How does a small protein grip a surface where charged side chains crowd around exposed aromatic rings? The site on our target, an Actinomycetes protein containing a PadR transcription regulator N-terminal domain, mixes arginines, lysines and glutamates with tyrosines, histidines and prolines. A binder has to cover the rings while leaving each charge a partner or access to water.

The target sequence: MRKPQEPDRRDRDLPALAVLALLSTGPRHPYDIHRLLIETGKVFVTGLPRSLYHAVGKLEKSRFIEPVGTEREAGRPERTVYALTSAGRDEVRRRVHVLLATPTADSDITYAALSFIAVLSRQEAMTVLRSRVEALTASAEHLEADLDSASDVEPLLLIESEFEMTRLKAERAWMSDLMRRLESGRLEWLDVFADQDVTKPGRTHPRP

The starting design, a 73-residue minibinder: GEEEMSYAIDKAFRKYESTKYYSDDDDDDDEEKKEIKKQFDKAIDDYFLEFQETGDAESVAERLLAWADENLK

Predicted starting complex, target first:
Amino acid sequence: MRKPQEPDRRDRDLPALAVLALLSTGPRHPYDIHRLLIETGKVFVTGLPRSLYHAVGKLEKSRFIEPVGTEREAGRPERTVYALTSAGRDEVRRRVHVLLATPTADSDITYAALSFIAVLSRQEAMTVLRSRVEALTASAEHLEADLDSASDVEPLLLIESEFEMTRLKAERAWMSDLMRRLESGRLEWLDVFADQDVTKPGRTHPRP
Amino acid sequence: GEEEMSYAIDKAFRKYESTKYYSDDDDDDDEEKKEIKKQFDKAIDDYFLEFQETGDAESVAERLLAWADENLK
């Protein structure tokens, strides 16, 4: 019987995930990725900027990214620009899928998976969110049964379990609502990571 | 400005990557490779922090590059 895929250390490498995800929108130099993470408040990626450079080295060795040019300007340093390979695009989708499907106590993992959810198709995201809601439901039921079995323990000694129950239920409710918003169209799905036609550099401003 | 720091970090990392001490495998137990990585990471952290605090990208970048030349052979 095949177990649900659990995140491994590679999947939880958040600097690498960020590199893969941001290169999905077009080729970039690693320092520009660093700047984007800072500007968008992605605090779950730590050790910047060095962690991004280490991630680039690993991802290039694994052939998930490749150099596509060197920026050269008079009086300016040479900088290597990287692009996502076809394998890299599959890998970022796989990692986001795994991280989103499997609830963990490490909230940075959840924030990263949500931050890069758009690398998935809308239908993939709906499938993964459903799996996550099911996992959260099972966890809450398990914790409730454990608490029922511990009725002779002083409540203060289990206070963190009360917090965890509240957290599980709140997350489940929020993820279920996210699914309803996506299903109804109240929250628009953006194909910003789609491969069909990536001809414009950078991002477009919604309005000035 | 930031272009000097960007160049220095990129070049320092490329120099590190070219040494025999570089490993892209987190499970590599070679103590000398671990020590050199630790030194590299500390240098990047220290120089980048100094750049953030002083804004003197040209001076900090030059010193980072000198550090890399001396320590990543």

The binder's first helix lies along target Y31, Y53 and H54, its second meets target P49 and R50, and an acidic loop between them reaches target R9, K58 and K61. All structures here are predictions, and every effect on binding is computed from them rather than measured.

Q: What does E17K, a charge reversal in the first helix, do?

A: Computed binding goes up sharply. Binder E17 sits near target E60, putting two negative charges together, and lysine turns that likely repulsion into a salt bridge. Binder I9 also gains contact with target Y31, and binder D10 a hydrogen bond to target H29. This mutant becomes the best design so far.

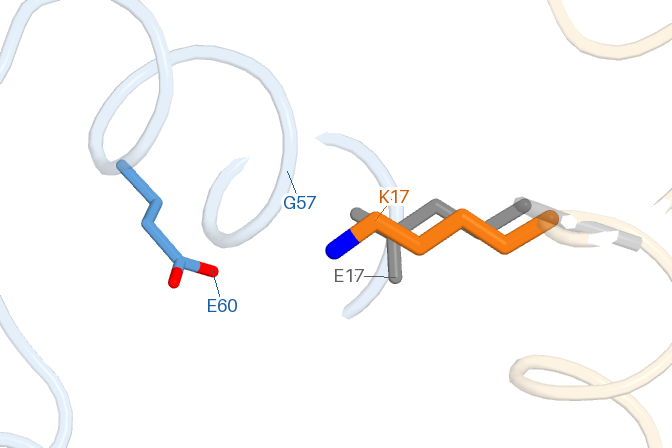
E17K beside target G57 and E60, with the old side chain gray, the new one orange and target residues blue. Throughout, dashed lines are the polar contacts of just the one model drawn; the text counts only contacts that most of the models share.

Q: What about the opposite reversal, R14E, one turn away?

A: It is predicted to stabilize the complex. The contacts don't explain why: arginine hydrogen-bonds to the backbone of target E78, glutamate finds no lasting partner, and binder K17 loses its salt bridge. Less positive charge may suit this arginine-rich part of the target. R14E is carried forward with E17K.

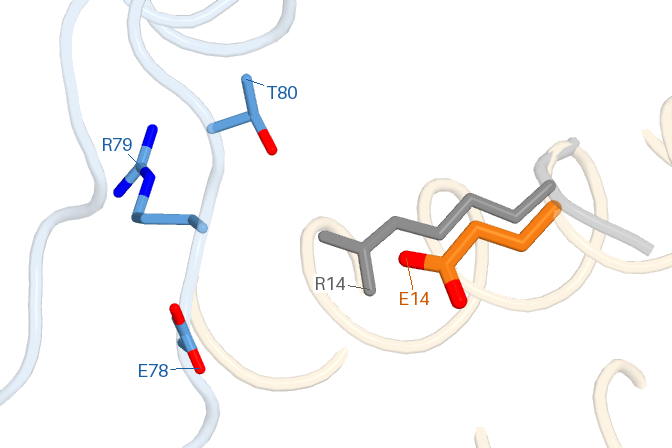
R14E with target E78, R79 and T80.

Q: How does K37R, in the second helix, fare?

A: The mutant is a poorer predicted binder. Lysine rests against target H54, whereas arginine leans on target R50, still carrying a like charge. Binder D41 also loses its hydrogen bond to target H54, which may add to the cost. K37 stays.

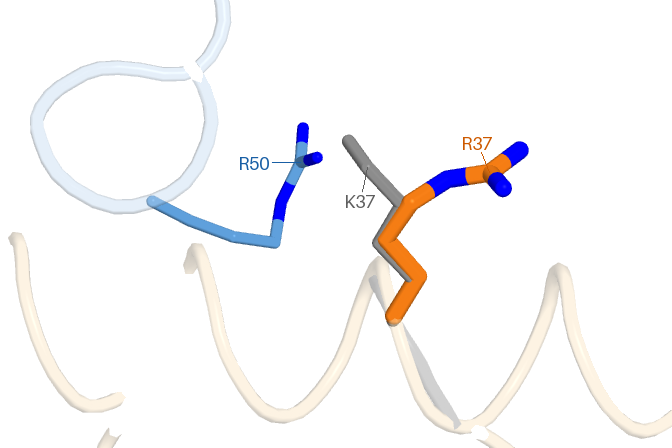
K37R near target R50, with the old binder laid onto the new pose.

Q: What happens when F13Y adds a hydroxyl to a first-helix ring?

A: The calculation disfavors it. Phenylalanine touches target R50, Y53 and H54. Tyrosine keeps the latter pair and hydrogen-bonds to the backbone of target Y53, but that bond may not repay the cost of taking a hydroxyl out of water. F13 is retained.

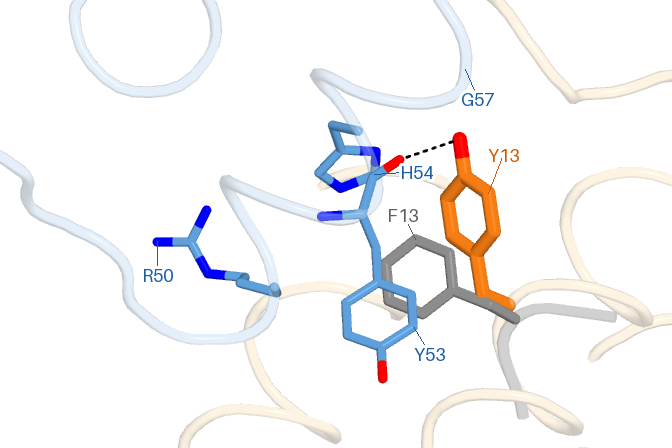
F13Y among target R50, Y53, H54 and G57.

Q: What comes of combining G1S at the N-terminus with I44M and F48Y in the second helix?

A: The set is predicted to be harmless, with no clear gain, and is not adopted. Binder position 1 stays off the target, and methionine meets target R50 as isoleucine does. The new tyrosine remains against target H34 and P49, trading contact with target Y31 for a hydrogen bond to the histidine.

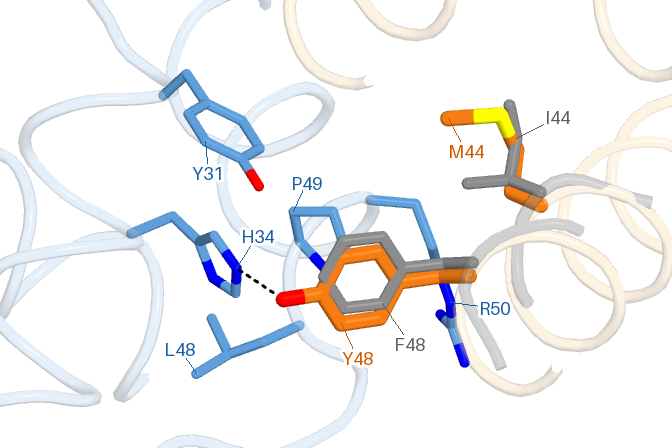
F48Y and I44M with target Y31, H34, L48, P49 and R50.

Q: And F48L on its own?

A: Computed binding goes down. Phenylalanine nestles against target Y31, H34 and P49, while leucine only grazes them. Since tyrosine is tolerated in the previous mutant, this patch seems to prefer a broad ring to a smaller branched side chain. F48 remains.

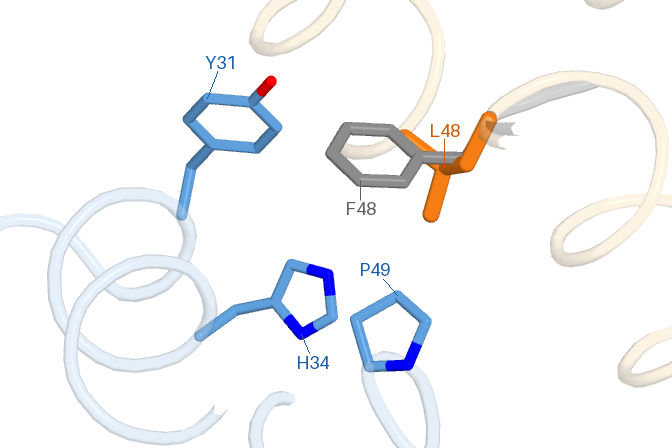
F48L near target Y31, H34 and P49, with the old binder laid onto the new pose.

Q: D45E lengthens a second-helix acid by one carbon. What is the effect?

A: It is predicted to be very harmful. Aspartate lies against target R50 and forms a salt bridge with it, but glutamate holds no steady contact. The charge is unchanged, so the pairing probably depends on reach and geometry. Binder D24 also slips away from target K58 and K61, and the mutation is dropped.

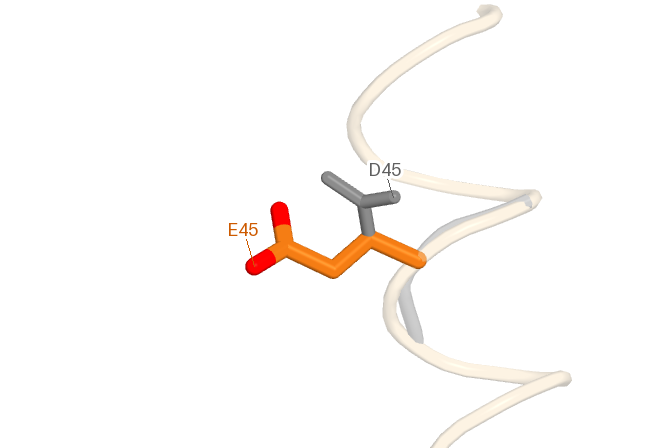
D45E with the old binder laid onto the new pose and no target residue close enough to draw.

Q: How do Y7M in the first helix and D41E and F48R in the second perform together?

A: They are predicted to destabilize the complex greatly and are discarded. Beforehand, binder Y7 touches target P77, binder D41 links target R50 and H54, and binder F48 covers its ring-lined patch. The mutant cannot be placed reliably, so its contacts are unknown and no single mutation can be blamed.

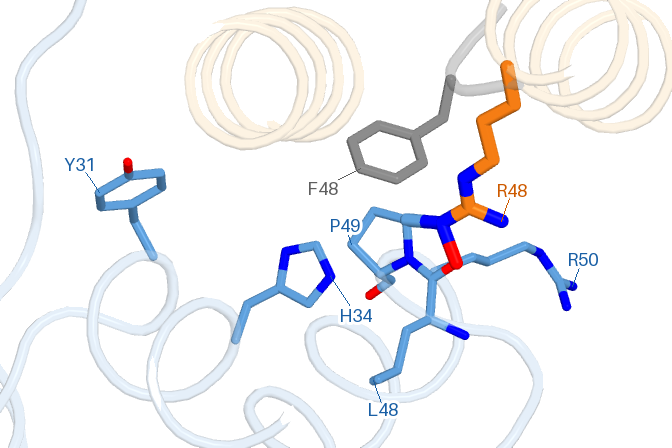
F48R with target Y31, H34, L48, P49 and R50.

Q: What if F13N puts a small amide in the first helix?

A: Computed binding falls steeply, and no dependable binding arrangement emerges. Asparagine presumably cannot replace the broad nonpolar face that phenylalanine offers target R50, Y53 and H54. Together with F13Y, this suggests a preference for a plain hydrophobic ring, which the design keeps.

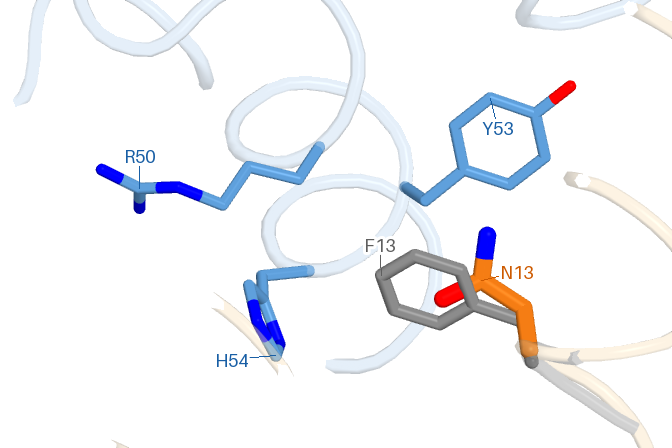
F13N laid onto the earlier design's pose, beside target R50, Y53 and H54.

Q: What follows from E2S in the first helix plus D24N and D26L in the loop?

A: This mutant is a far poorer predicted binder and is set aside. The original acids form salt bridges with target R35, K61 and K58, respectively. Neutralizing them all plausibly removes important attraction, though the mutant's position is too uncertain to read new contacts.

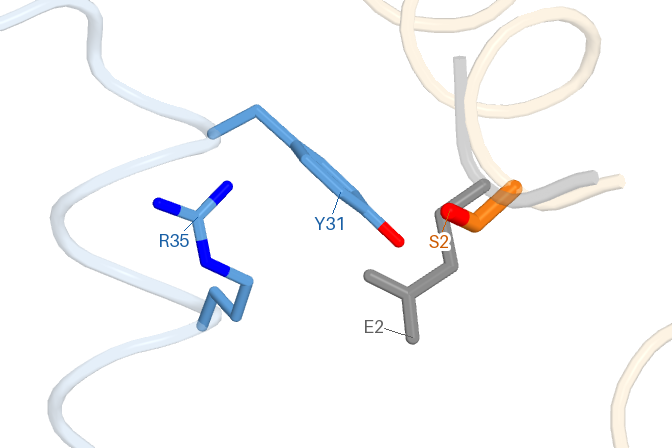
E2S beside target Y31 and R35.

Q: Does F51M, farther along the second helix, change anything?

A: It is predicted to be harmful, so F51 stays. Both side chains merely brush target Y31. Binder E2 loses some contact with target R35, but the interface offers no clear explanation.

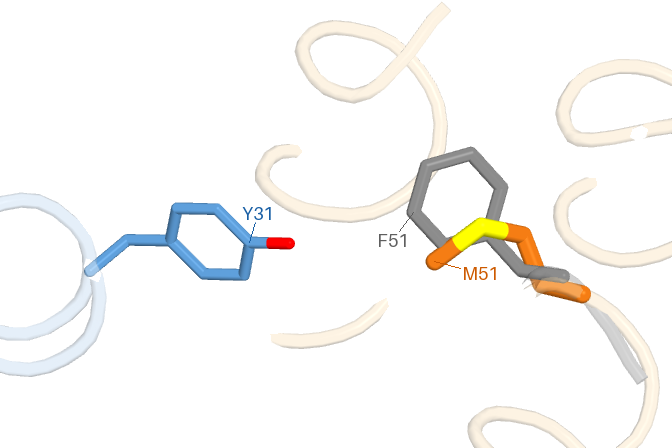
F51M next to target Y31.

Q: How is S6N, in the first helix, received?

A: The calculation strongly disfavors it. Serine sits against target Y31, while the mutant has no trustworthy placement. There may be too little room here for a larger side chain, and S6 is kept.

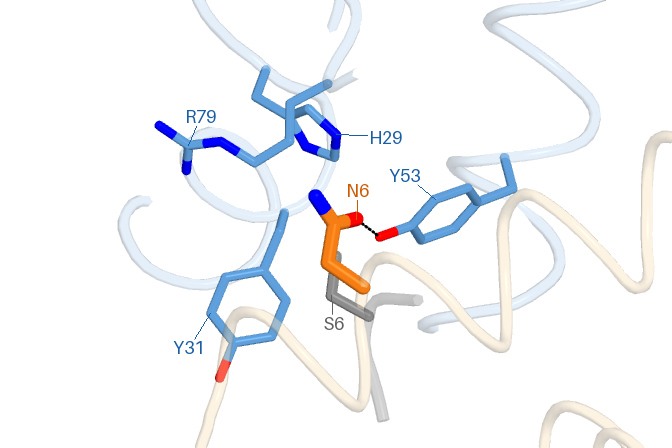
S6N with target H29, Y31, Y53 and R79.

Q: What about D27S in the loop with K37V and F40M in the second helix?

A: Computed binding drops a long way. Serine gives up the aspartate's salt bridge to target R9. Binder K37 touches target H54 and binder F40 skims it, but both replacements settle against target R50, and the whole binder shifts. The individual effects can't be separated, and none of these mutations is kept.

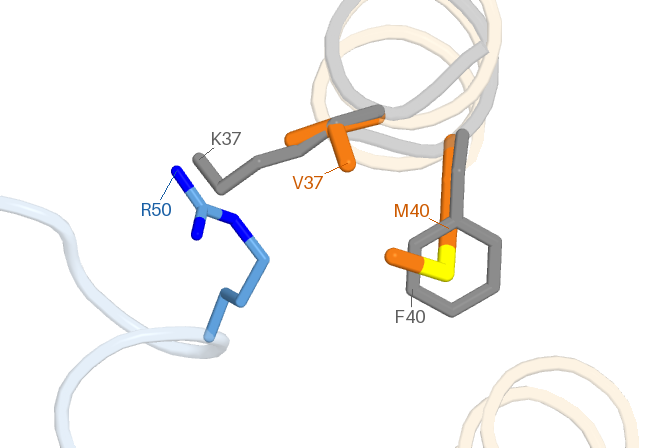
K37V and F40M near target R50, with the old binder laid onto the new pose.

Q: What do I9M, K11I and S18K, all in the first helix, do together?

A: They are predicted to be helpful, and all are carried forward. Methionine keeps the contacts of binder I9 with target Y31 and Y53 and adds target P49. Binder K11 has no regular partner, whereas isoleucine there lies against target P77 and R79. Position 18 stays out of contact. Binder S6 gains hydrogen bonds to target R79, while binder E2 loses its salt bridge to target R35. Wider nonpolar contact is a plausible reason for the gain, but the credit belongs to the set.

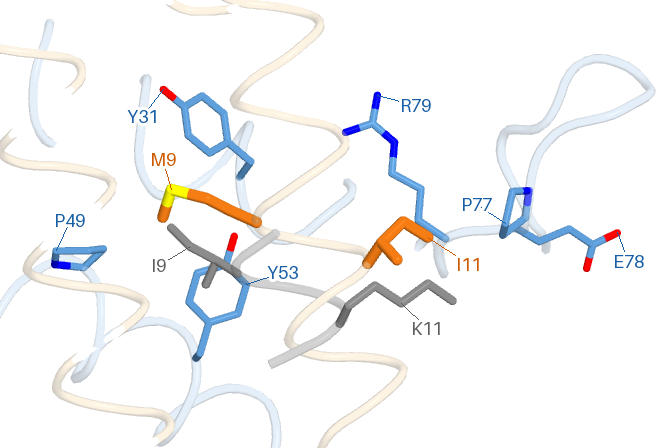
I9M and K11I with target Y31, P49, Y53, P77, E78 and R79.

Q: Where do E2I and S6M in the first helix, with D41E in the second, lead?

A: The complex is predicted to be much less stable, so they are not retained. In the best design so far, binder E2, S6 and D41 hydrogen-bond to target Y31, R79 and H54, respectively. The mutations remove two polar groups and lengthen an acid, which could disrupt those bonds, but the model is too unsure of the binder's location to show it.

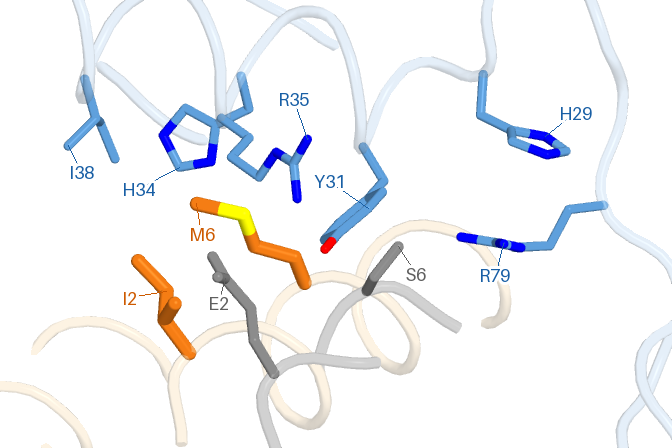
S6M and E2I with target H29, Y31, H34, R35, I38 and R79.

The best design overall carries I9M, K11I, R14E, E17K and S18K. It is a far better predicted binder than the start, with a confidently modelled interface.

Its sequence: GEEEMSYAMDIAFEKYKKTKYYSDDDDDDDEEKKEIKKQFDKAIDDYFLEFQETGDAESVAERLLAWADENLK

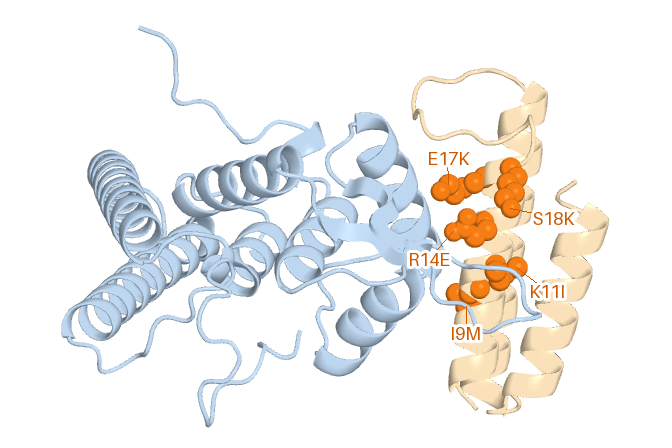
The whole final complex, with the target pale blue, the binder pale orange and side chains that differ from the start as orange spheres.

For this target, the predictions favor charges matched to their local neighbours. The clearest cases are lysine at binder position 17, facing target E60, and a short aspartate at 45, facing target R50. In the final model, binder D10 pairs with target R79, binder E14 and D41 hydrogen-bond to target T80 and H54 respectively, and the acidic loop meets target K58 and K61.

Between the charges, the predictions favor phenylalanine at binder position 13 against target Y53, an aromatic ring at 48 against target H34 and P49, and a small serine at 6 beside target Y31. Methionine at 9 and isoleucine at 11 extend the nonpolar contact, though they are supported only as part of a group. The calculations argue against lengthening binder D45, enlarging S6, making F13 polar, swapping F48 or F51 for nonaromatic side chains, putting arginine at 37, or neutralizing several interface acids at once.